# Designing a helical minibinder against a NUDIX hydrolase

A tryptophan, sitting in a loop just after a lysine and a glutamate, was the most distinctive residue of this site. The target was a NUDIX hydrolase from the Bacteroidota/Chlorobiota group, possibly one domain of a larger protein, and the binder was a 93-residue miniprotein. All structures here were modeled, and every verdict on binding is a prediction drawn from them rather than a measurement.

Target sequence: MKGTVTVSAAVIERGKVLLVQEGKEWCRGQWSLPGGRLEENESLADAIVREMEEETGLLIRPTGITRVLRYTSQRGFHVIRFNFVAERIGGELRADGAEILAYAWHDLAQLAAGATPINARTPEIAQQIFRDLHTGQVFPLDAVFDGFERGE

Starting binder: HPMTPEEQKEFEKVKAEVLKIFTDFVKDAKKIAKELSKNDISDLKSYIKLMTILTGILKKKAKNPIDLLDVLEDFPMAAEWFLDDVIEILAAQ

The two are predicted to dock like this:
């Protein structure tokens, strides 16, 4: 069975996590952590740095990783997802108005408790990530050995 | 940016052409899987289901070029996965 590898990141500031609102019609209005697919010529860390800048305009530095997630997506893709914790190091928040409609900061403790009803994309997976973040189940980046070698 | 009426007509033309290609591929994929039914075809069925879902999204949900490009990224990948497994089944005979 074949599937896709995806990356996402939680940027947490003042106890709030950055979420984006999906603009593509099949998931329009749903909220998710910023992220996307791993591409062939990049590391996992490079992928999430790229996706964050594309979707939000933020420049980030990954600092940790939550538990790796394996699931079937809303469209039926088999997914292996690496979710990072990251800090903002620059850039300015913007929504691109097409793939991303909006962004918002949500209280992490309330998200983890299920007390903030959001129309989440893959809600059970999102809830698991929020609980891991809230309880501090975050590992050093070297918990994942990325064997990517840039082709030259 | 909302599309002009001319841009909307061109989008619908391209969408219809892509939809025909996807629909025909799914039909042929189903025929191939039926012919190979003596083998373990569980992955073939999974890829056909994925391609069918993507074709449905194209037909019912693709309202603009961004939606169309999203499906054009995913359907060829699923089609490649299907064909790779067909080749593997045939090579094992």
């Amino acid at each position: 069975m074949k599937g896709t590898v995806t990356v996402s990141a939680a940027v947490i500031e003042r106890g709030k996590v950055l979420l984006v609102q999906e603009g593509k019609e099949w998931c329009r209005g749903q909220w998710s952590l910023p992220g996307g697919r791993l591409e062939e010529n990049e590391s996992l860390a490079d992928a999430i740095v790229r996706e964050m800048e594309e979707e939000t305009g933020l420049l980030i530095r990954p600092t940790g990783i939550t538990r790796v997630l394996r699931y079937t997506s809303q469209r039926g893709f088999h997914v292996i997802r690496f979710n990072f914790v990251a800090e903002r190091i620059g850039g300015e928040l913007r929504a691109d108005g097409a793939e991303i409609l909006a962004y918002a900061w949500h209280d992490l403790a309330q998200l983890a408790a299920g007390a903030t009803p959001i129309n989440a994309r893959t809600p059970e997976i999102a809830q698991q990530i929020f609980r891991d973040l809230h309880t501090g189940q975050v590992f050093p980046l070297d918990a994942v050995f990325d064997g990517f070698e840039r082709g030259e | 940016h909302p599309m002009t009426p001319e841009e909307q007509k061109e989008f619908e033309k391209v969408k219809a052409e892509v939809l025909k290609i996807f629909t025909d591929f799914v039909k042929d994929a189903k025929k191939i899987a039926k012919e190979l039914s003596k083998n373990d075809i569980s992955d073939l069925k999974s890829y056909i289901k994925l391609m069918t879902i993507l074709t449905g999204i194209l037909k019912k949900k693709a309202k603009n070029p961004i939606d169309l490009l999203d499906v054009l990224e995913d359907f060829p990948m699923a089609a490649e996965w299907f064909l790779d497994d067909v080749i593997e089944i045939l090579a094992a005979q």

The binder faced the target mainly with its second and third helices. They reached the target's N-terminal residues M1 to T4, its K24–W26 loop, R37, and the stretch around R75 and F77. Each variant was built on, and compared with, the best design up to that point, called the working design.

## 1. Y47M and K63Q

Basically, the binder mutations Y47M and K63Q together pushed predicted binding sharply downward. Y47, in helix 2, had rested against the target's K2 and hydrogen-bonded to its backbone, while K63, in a loop, had touched the target's E25. The variant could not be placed reliably on the target. Methionine lacks the hydroxyl and glutamine the charge, but neither loss could be blamed separately. Both mutations were dropped.

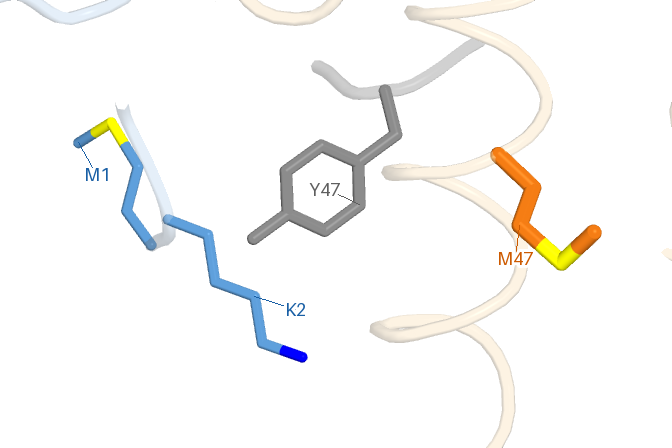
Y47M overlaid on the earlier design's pose near M1 and K2, with the old side chain gray, the new one orange and target residues blue. In every panel, a dashed line is a polar contact in that particular model; the text follows the consensus of the predictions, so the two can differ.

## 2. I57D

Checked in silico, I57D looked like an upgrade. The isoleucine in helix 2 had lain against the target's W26 and R75. Aspartate kept the W26 contact and formed a salt bridge with R75, so giving the arginine a charged partner probably explained the gain.

Elsewhere, the binder's K63 paired with the target's E25, I66 reached the target's A98, and the salt bridge to the target's K2 passed from D84 to D85. This variant became the working design.

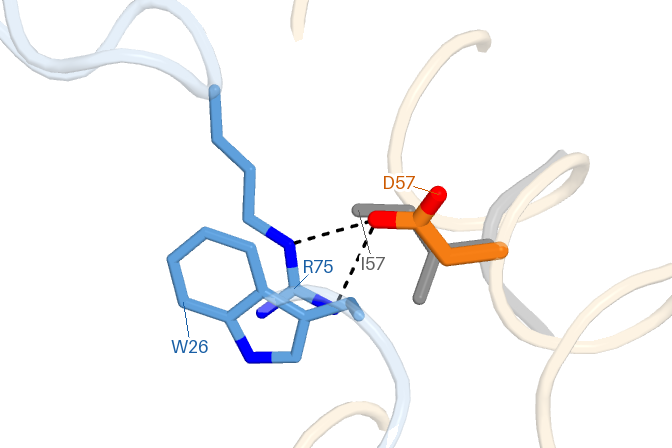
I57D beside the target's W26 and R75.

## 3. D43N

As a result of D43N, predicted affinity was lost. D43, in helix 2, had nestled against the target's M1 and hydrogen-bonded to its backbone, whereas asparagine only grazed that residue. The two side chains are similar in size, which suggested that this spot preferred a carboxylate, the stronger hydrogen-bond acceptor. D43 stayed.

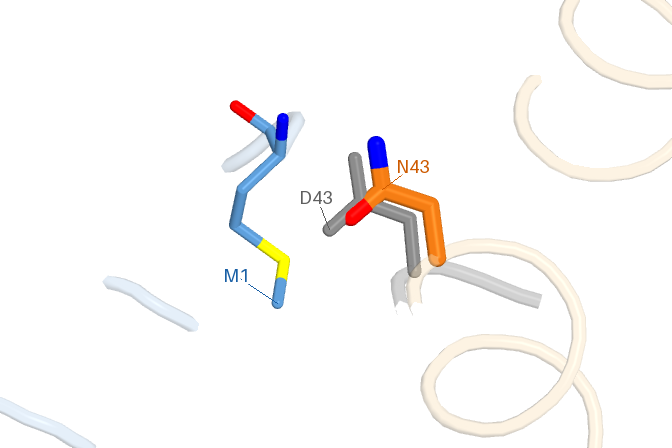
D43N beside the target's M1.

## 4. W81A

Taken alone, W81A was predicted to bind far less tightly than the working design. The tryptophan in helix 3 had spread across the target's K2, G3, T4 and F77, and with alanine no dependable binding arrangement emerged. A glycine leaves room for a broad ring to lie close to the backbone, and a methyl group presumably could not cover that surface. W81 was retained.

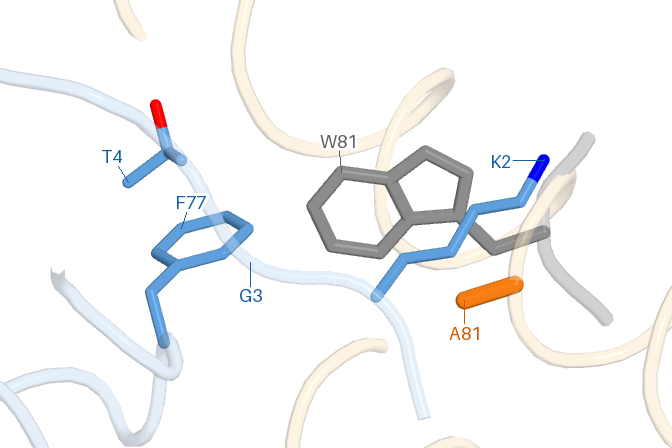
W81A with the target's K2, G3, T4 and F77.

## 5. L50I

Carrying L50I, the binder was expected to attach more firmly. Leucine at this helix 2 position had touched the target's F77, and isoleucine touched both F77 and the neighboring G76. Isoleucine branches closer to the backbone, which seemed to fit the same nonpolar bulk more snugly against this strand. L50I joined I57D in the working design.

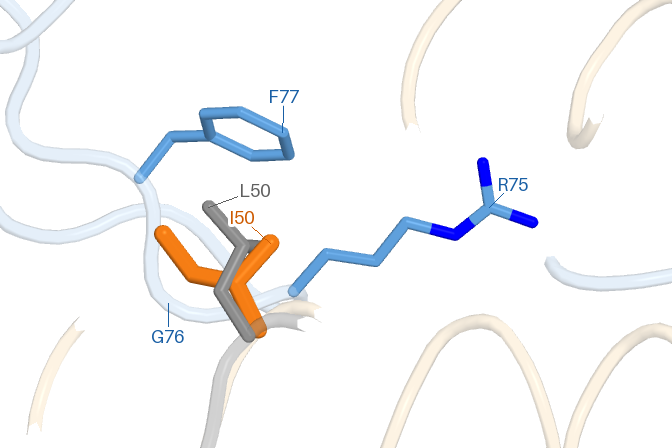
L50I near the target's R75, G76 and F77.

## 6. A92K

Basically, A92K moved predicted binding nowhere. The position lay near the end of helix 3, and neither alanine nor lysine made lasting contact with the target. The added charge apparently had nothing to act on, and the mutation was not kept.

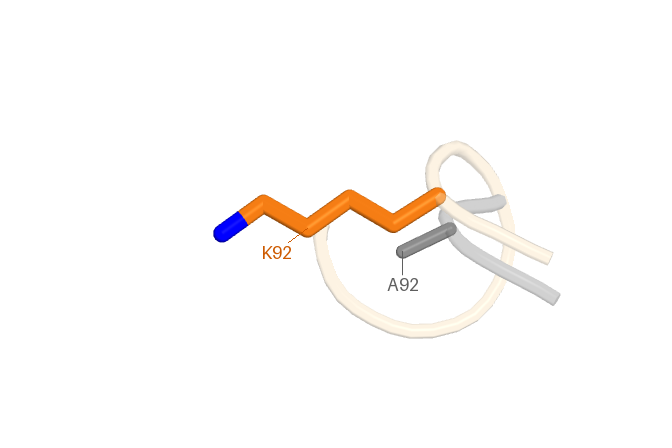
A92K, with no target residue close enough to be drawn.

## 7. Y47F and L54F

Checked in silico, the combination of Y47F and L54F looked like a major downgrade. In helix 2, Y47 had bonded to the backbone of the target's K2, and L54 had leaned on the target's R75. The modeled variant found no convincing place on the target. Losing the tyrosine hydroxyl, crowding R75 with a ring, or both could have been responsible. Neither mutation was carried forward.

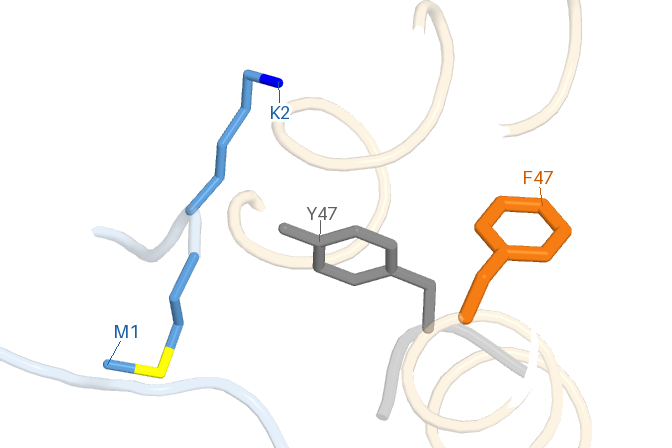
Y47F overlaid on the earlier design's pose near the target's M1 and K2.

## 8. D70A

As a result of D70A, a great deal of predicted affinity was lost. From helix 3, D70 had formed salt bridges with the target's K24 and R75 and a hydrogen bond with W26. Alanine merely rested against K24. The carboxylate had linked two separate target loops, and removing those polar bonds probably accounted for the drop. D70 remained.

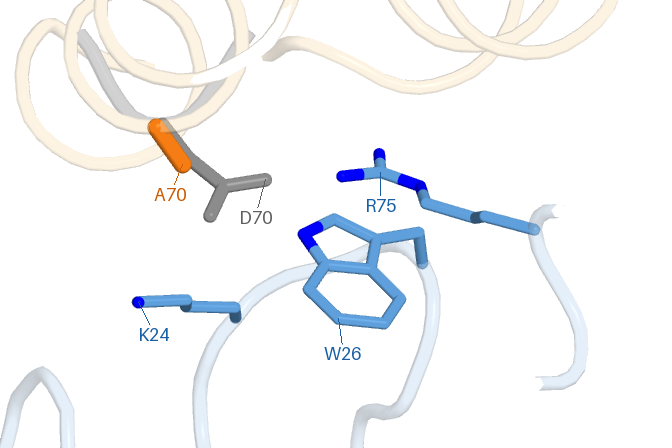
D70A among the target's K24, W26 and R75.

## 9. D67K

On its own, D67K was predicted to bind much less tightly than the working design. D67, in helix 3, had sat against the target's E25 and hydrogen-bonded to its backbone. Although lysine offered the opposite charge to that glutamate, the model gave no trustworthy complex. Lysine's side chain cannot accept a hydrogen bond, so the backbone interaction may have mattered more than charge pairing. The mutation was discarded.

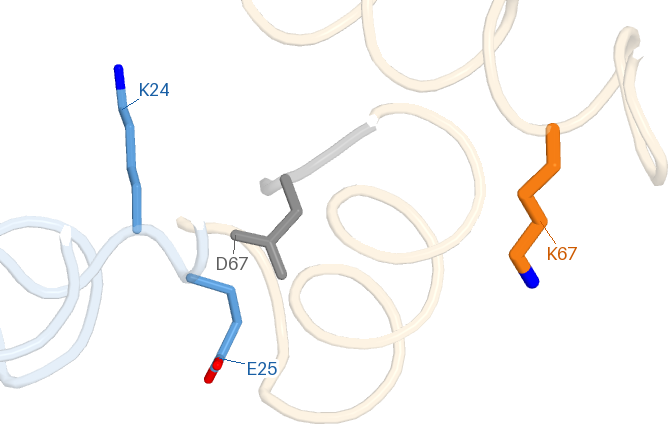
D67K overlaid on the earlier design's pose beside the target's K24 and E25.

## 10. D84E

Carrying D84E, the binder was expected to attach about as firmly as before. In the current working design's model, D84 in helix 3 again formed a salt bridge with the target's K2, and glutamate did the same. The flexible lysine could evidently accommodate either length of acid. The working design kept D84.

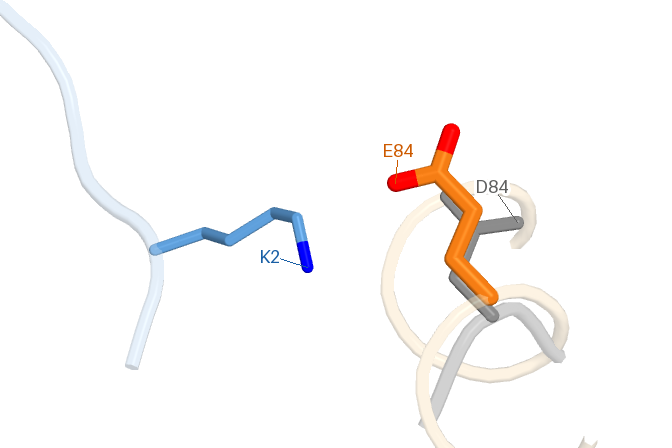
D84E beside the target's K2.

## 11. I41T and K60E

Basically, I41T and K60E together pushed predicted binding upward. Position 41 lay in a binder loop and position 60 in helix 2, and neither held a steady contact with the target before or after. The contacts therefore did not explain the gain, and neither mutation could be credited alone. Both entered the working design.

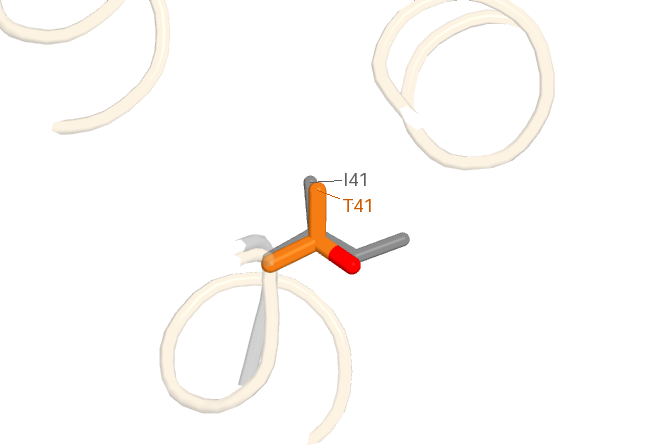
I41T, with no target residue near enough to appear.

## 12. Y47D

Checked in silico, Y47D looked like a severe downgrade. Tyrosine's hydrogen bond to the backbone of the target's K2 disappeared, and the short aspartate scarcely reached that lysine.

The binder's D43 also lost its bond to M1, D57 left W26, and D70 traded its hydrogen bond with W26 for simple contact. A new salt bridge from D74 to the target's R75 did not compensate. The spread of these changes suggested that tyrosine helped seat the whole binder, and Y47 stayed.

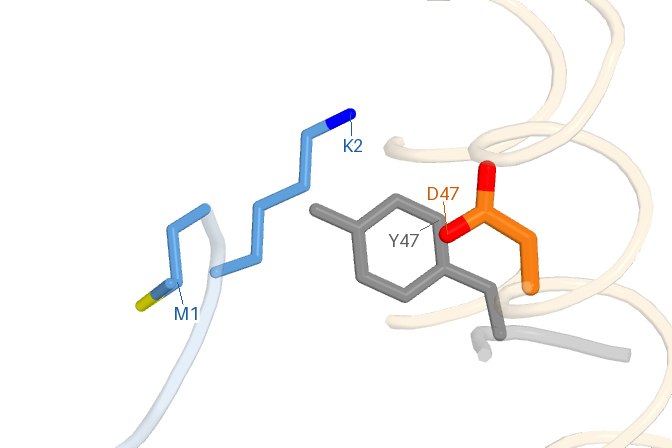
Y47D near the target's M1 and K2.

## 13. D67E

As a result of D67E, predicted affinity fell. Glutamate preserved the contact and backbone hydrogen bond with the target's E25, but its negative charge now lay close to that of E25. The binder's M77 also lost touch with the target's T4. The extra methylene may have added repulsion and nudged helix 3, so the mutation was left behind.

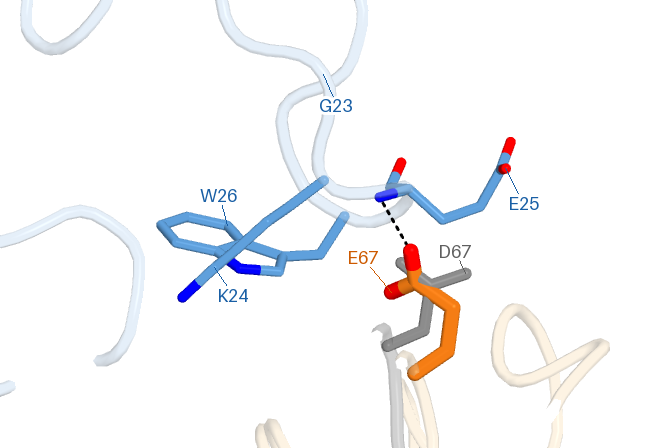
D67E beside the target's G23, K24, E25 and W26.

## 14. D67N

Taken alone, D67N was predicted to bind less tightly than the working design. Asparagine only brushed the target's E25, without the backbone hydrogen bond, and the binder's D70 no longer lay snugly against K24. Together with the lysine and glutamate results, this suggested that the position needed both a carboxylate and a short reach. D67 was kept.

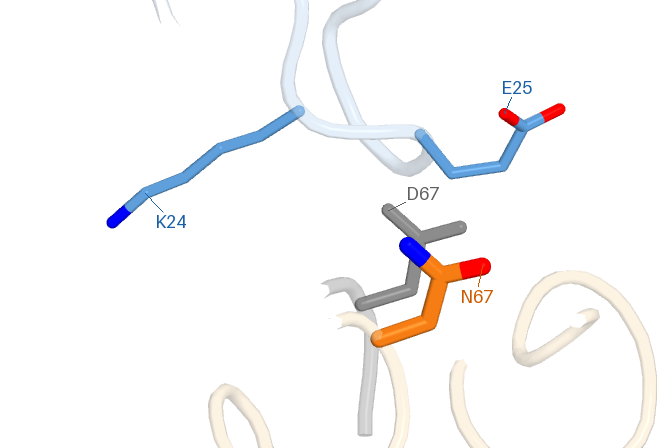
D67N beside the target's K24 and E25.

## 15. Y47K

Carrying Y47K, the binder was expected to attach less firmly. Lysine lost the backbone hydrogen bond and hardly met the target's K2. The binder's D43–M1 bond and its D57–W26 and M77–T4 contacts went too, although D74 gained a salt bridge with R75. Since both charges had fared poorly here, tyrosine's rigid ring and hydroxyl were the likelier requirement. Y47K was dropped.

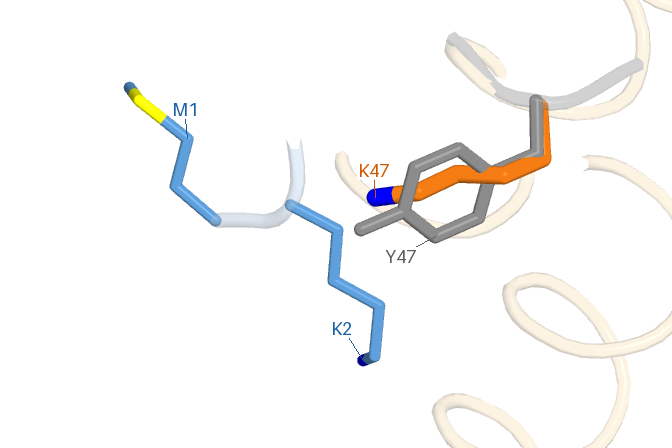
Y47K near the target's M1 and K2.

## What the target wanted

The best design came from variant 11 and carried I41T, L50I, I57D and K60E. It was predicted to bind far better than the starting binder, with a confidently modeled interface.

Final binder: HPMTPEEQKEFEKVKAEVLKIFTDFVKDAKKIAKELSKNDTSDLKSYIKIMTILTGDLKEKAKNPIDLLDVLEDFPMAAEWFLDDVIEILAAQ

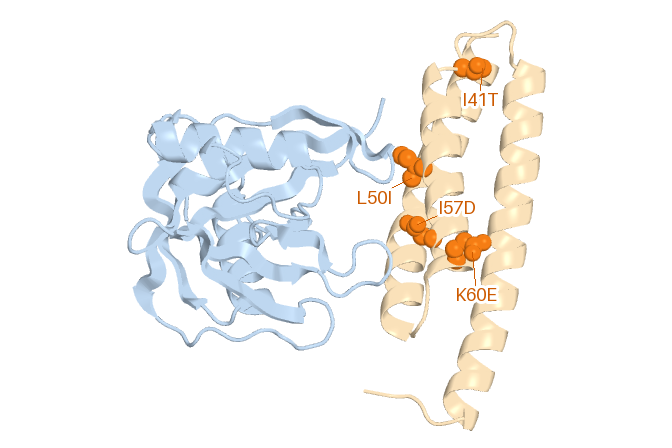
The whole final complex, with the target pale blue, the binder pale orange and side chains that differ from the start as orange spheres.

The predictions favored acids facing the target's basic residues: D57 against R75, and D70 linking K24, W26 and R75. In the final model D74 also paired with R37 and D85 with K2, though neither was mutated. Beside K2, position 84 accepted either acid.

Around the target's F77 and N-terminus, they favored close-fitting nonpolar side chains, namely isoleucine at binder position 50 and tryptophan at 81, with the untested M77 alongside. The target's exposed backbone was best served by aspartate at 43, tyrosine at 47 and aspartate at 67.

The models argued against trimming D70 or W81 to alanine, replacing D43 or D67 with an amide, or putting a charge at 47. They also disfavored lengthening D67 or reversing its charge, even with a glutamate nearby on the target.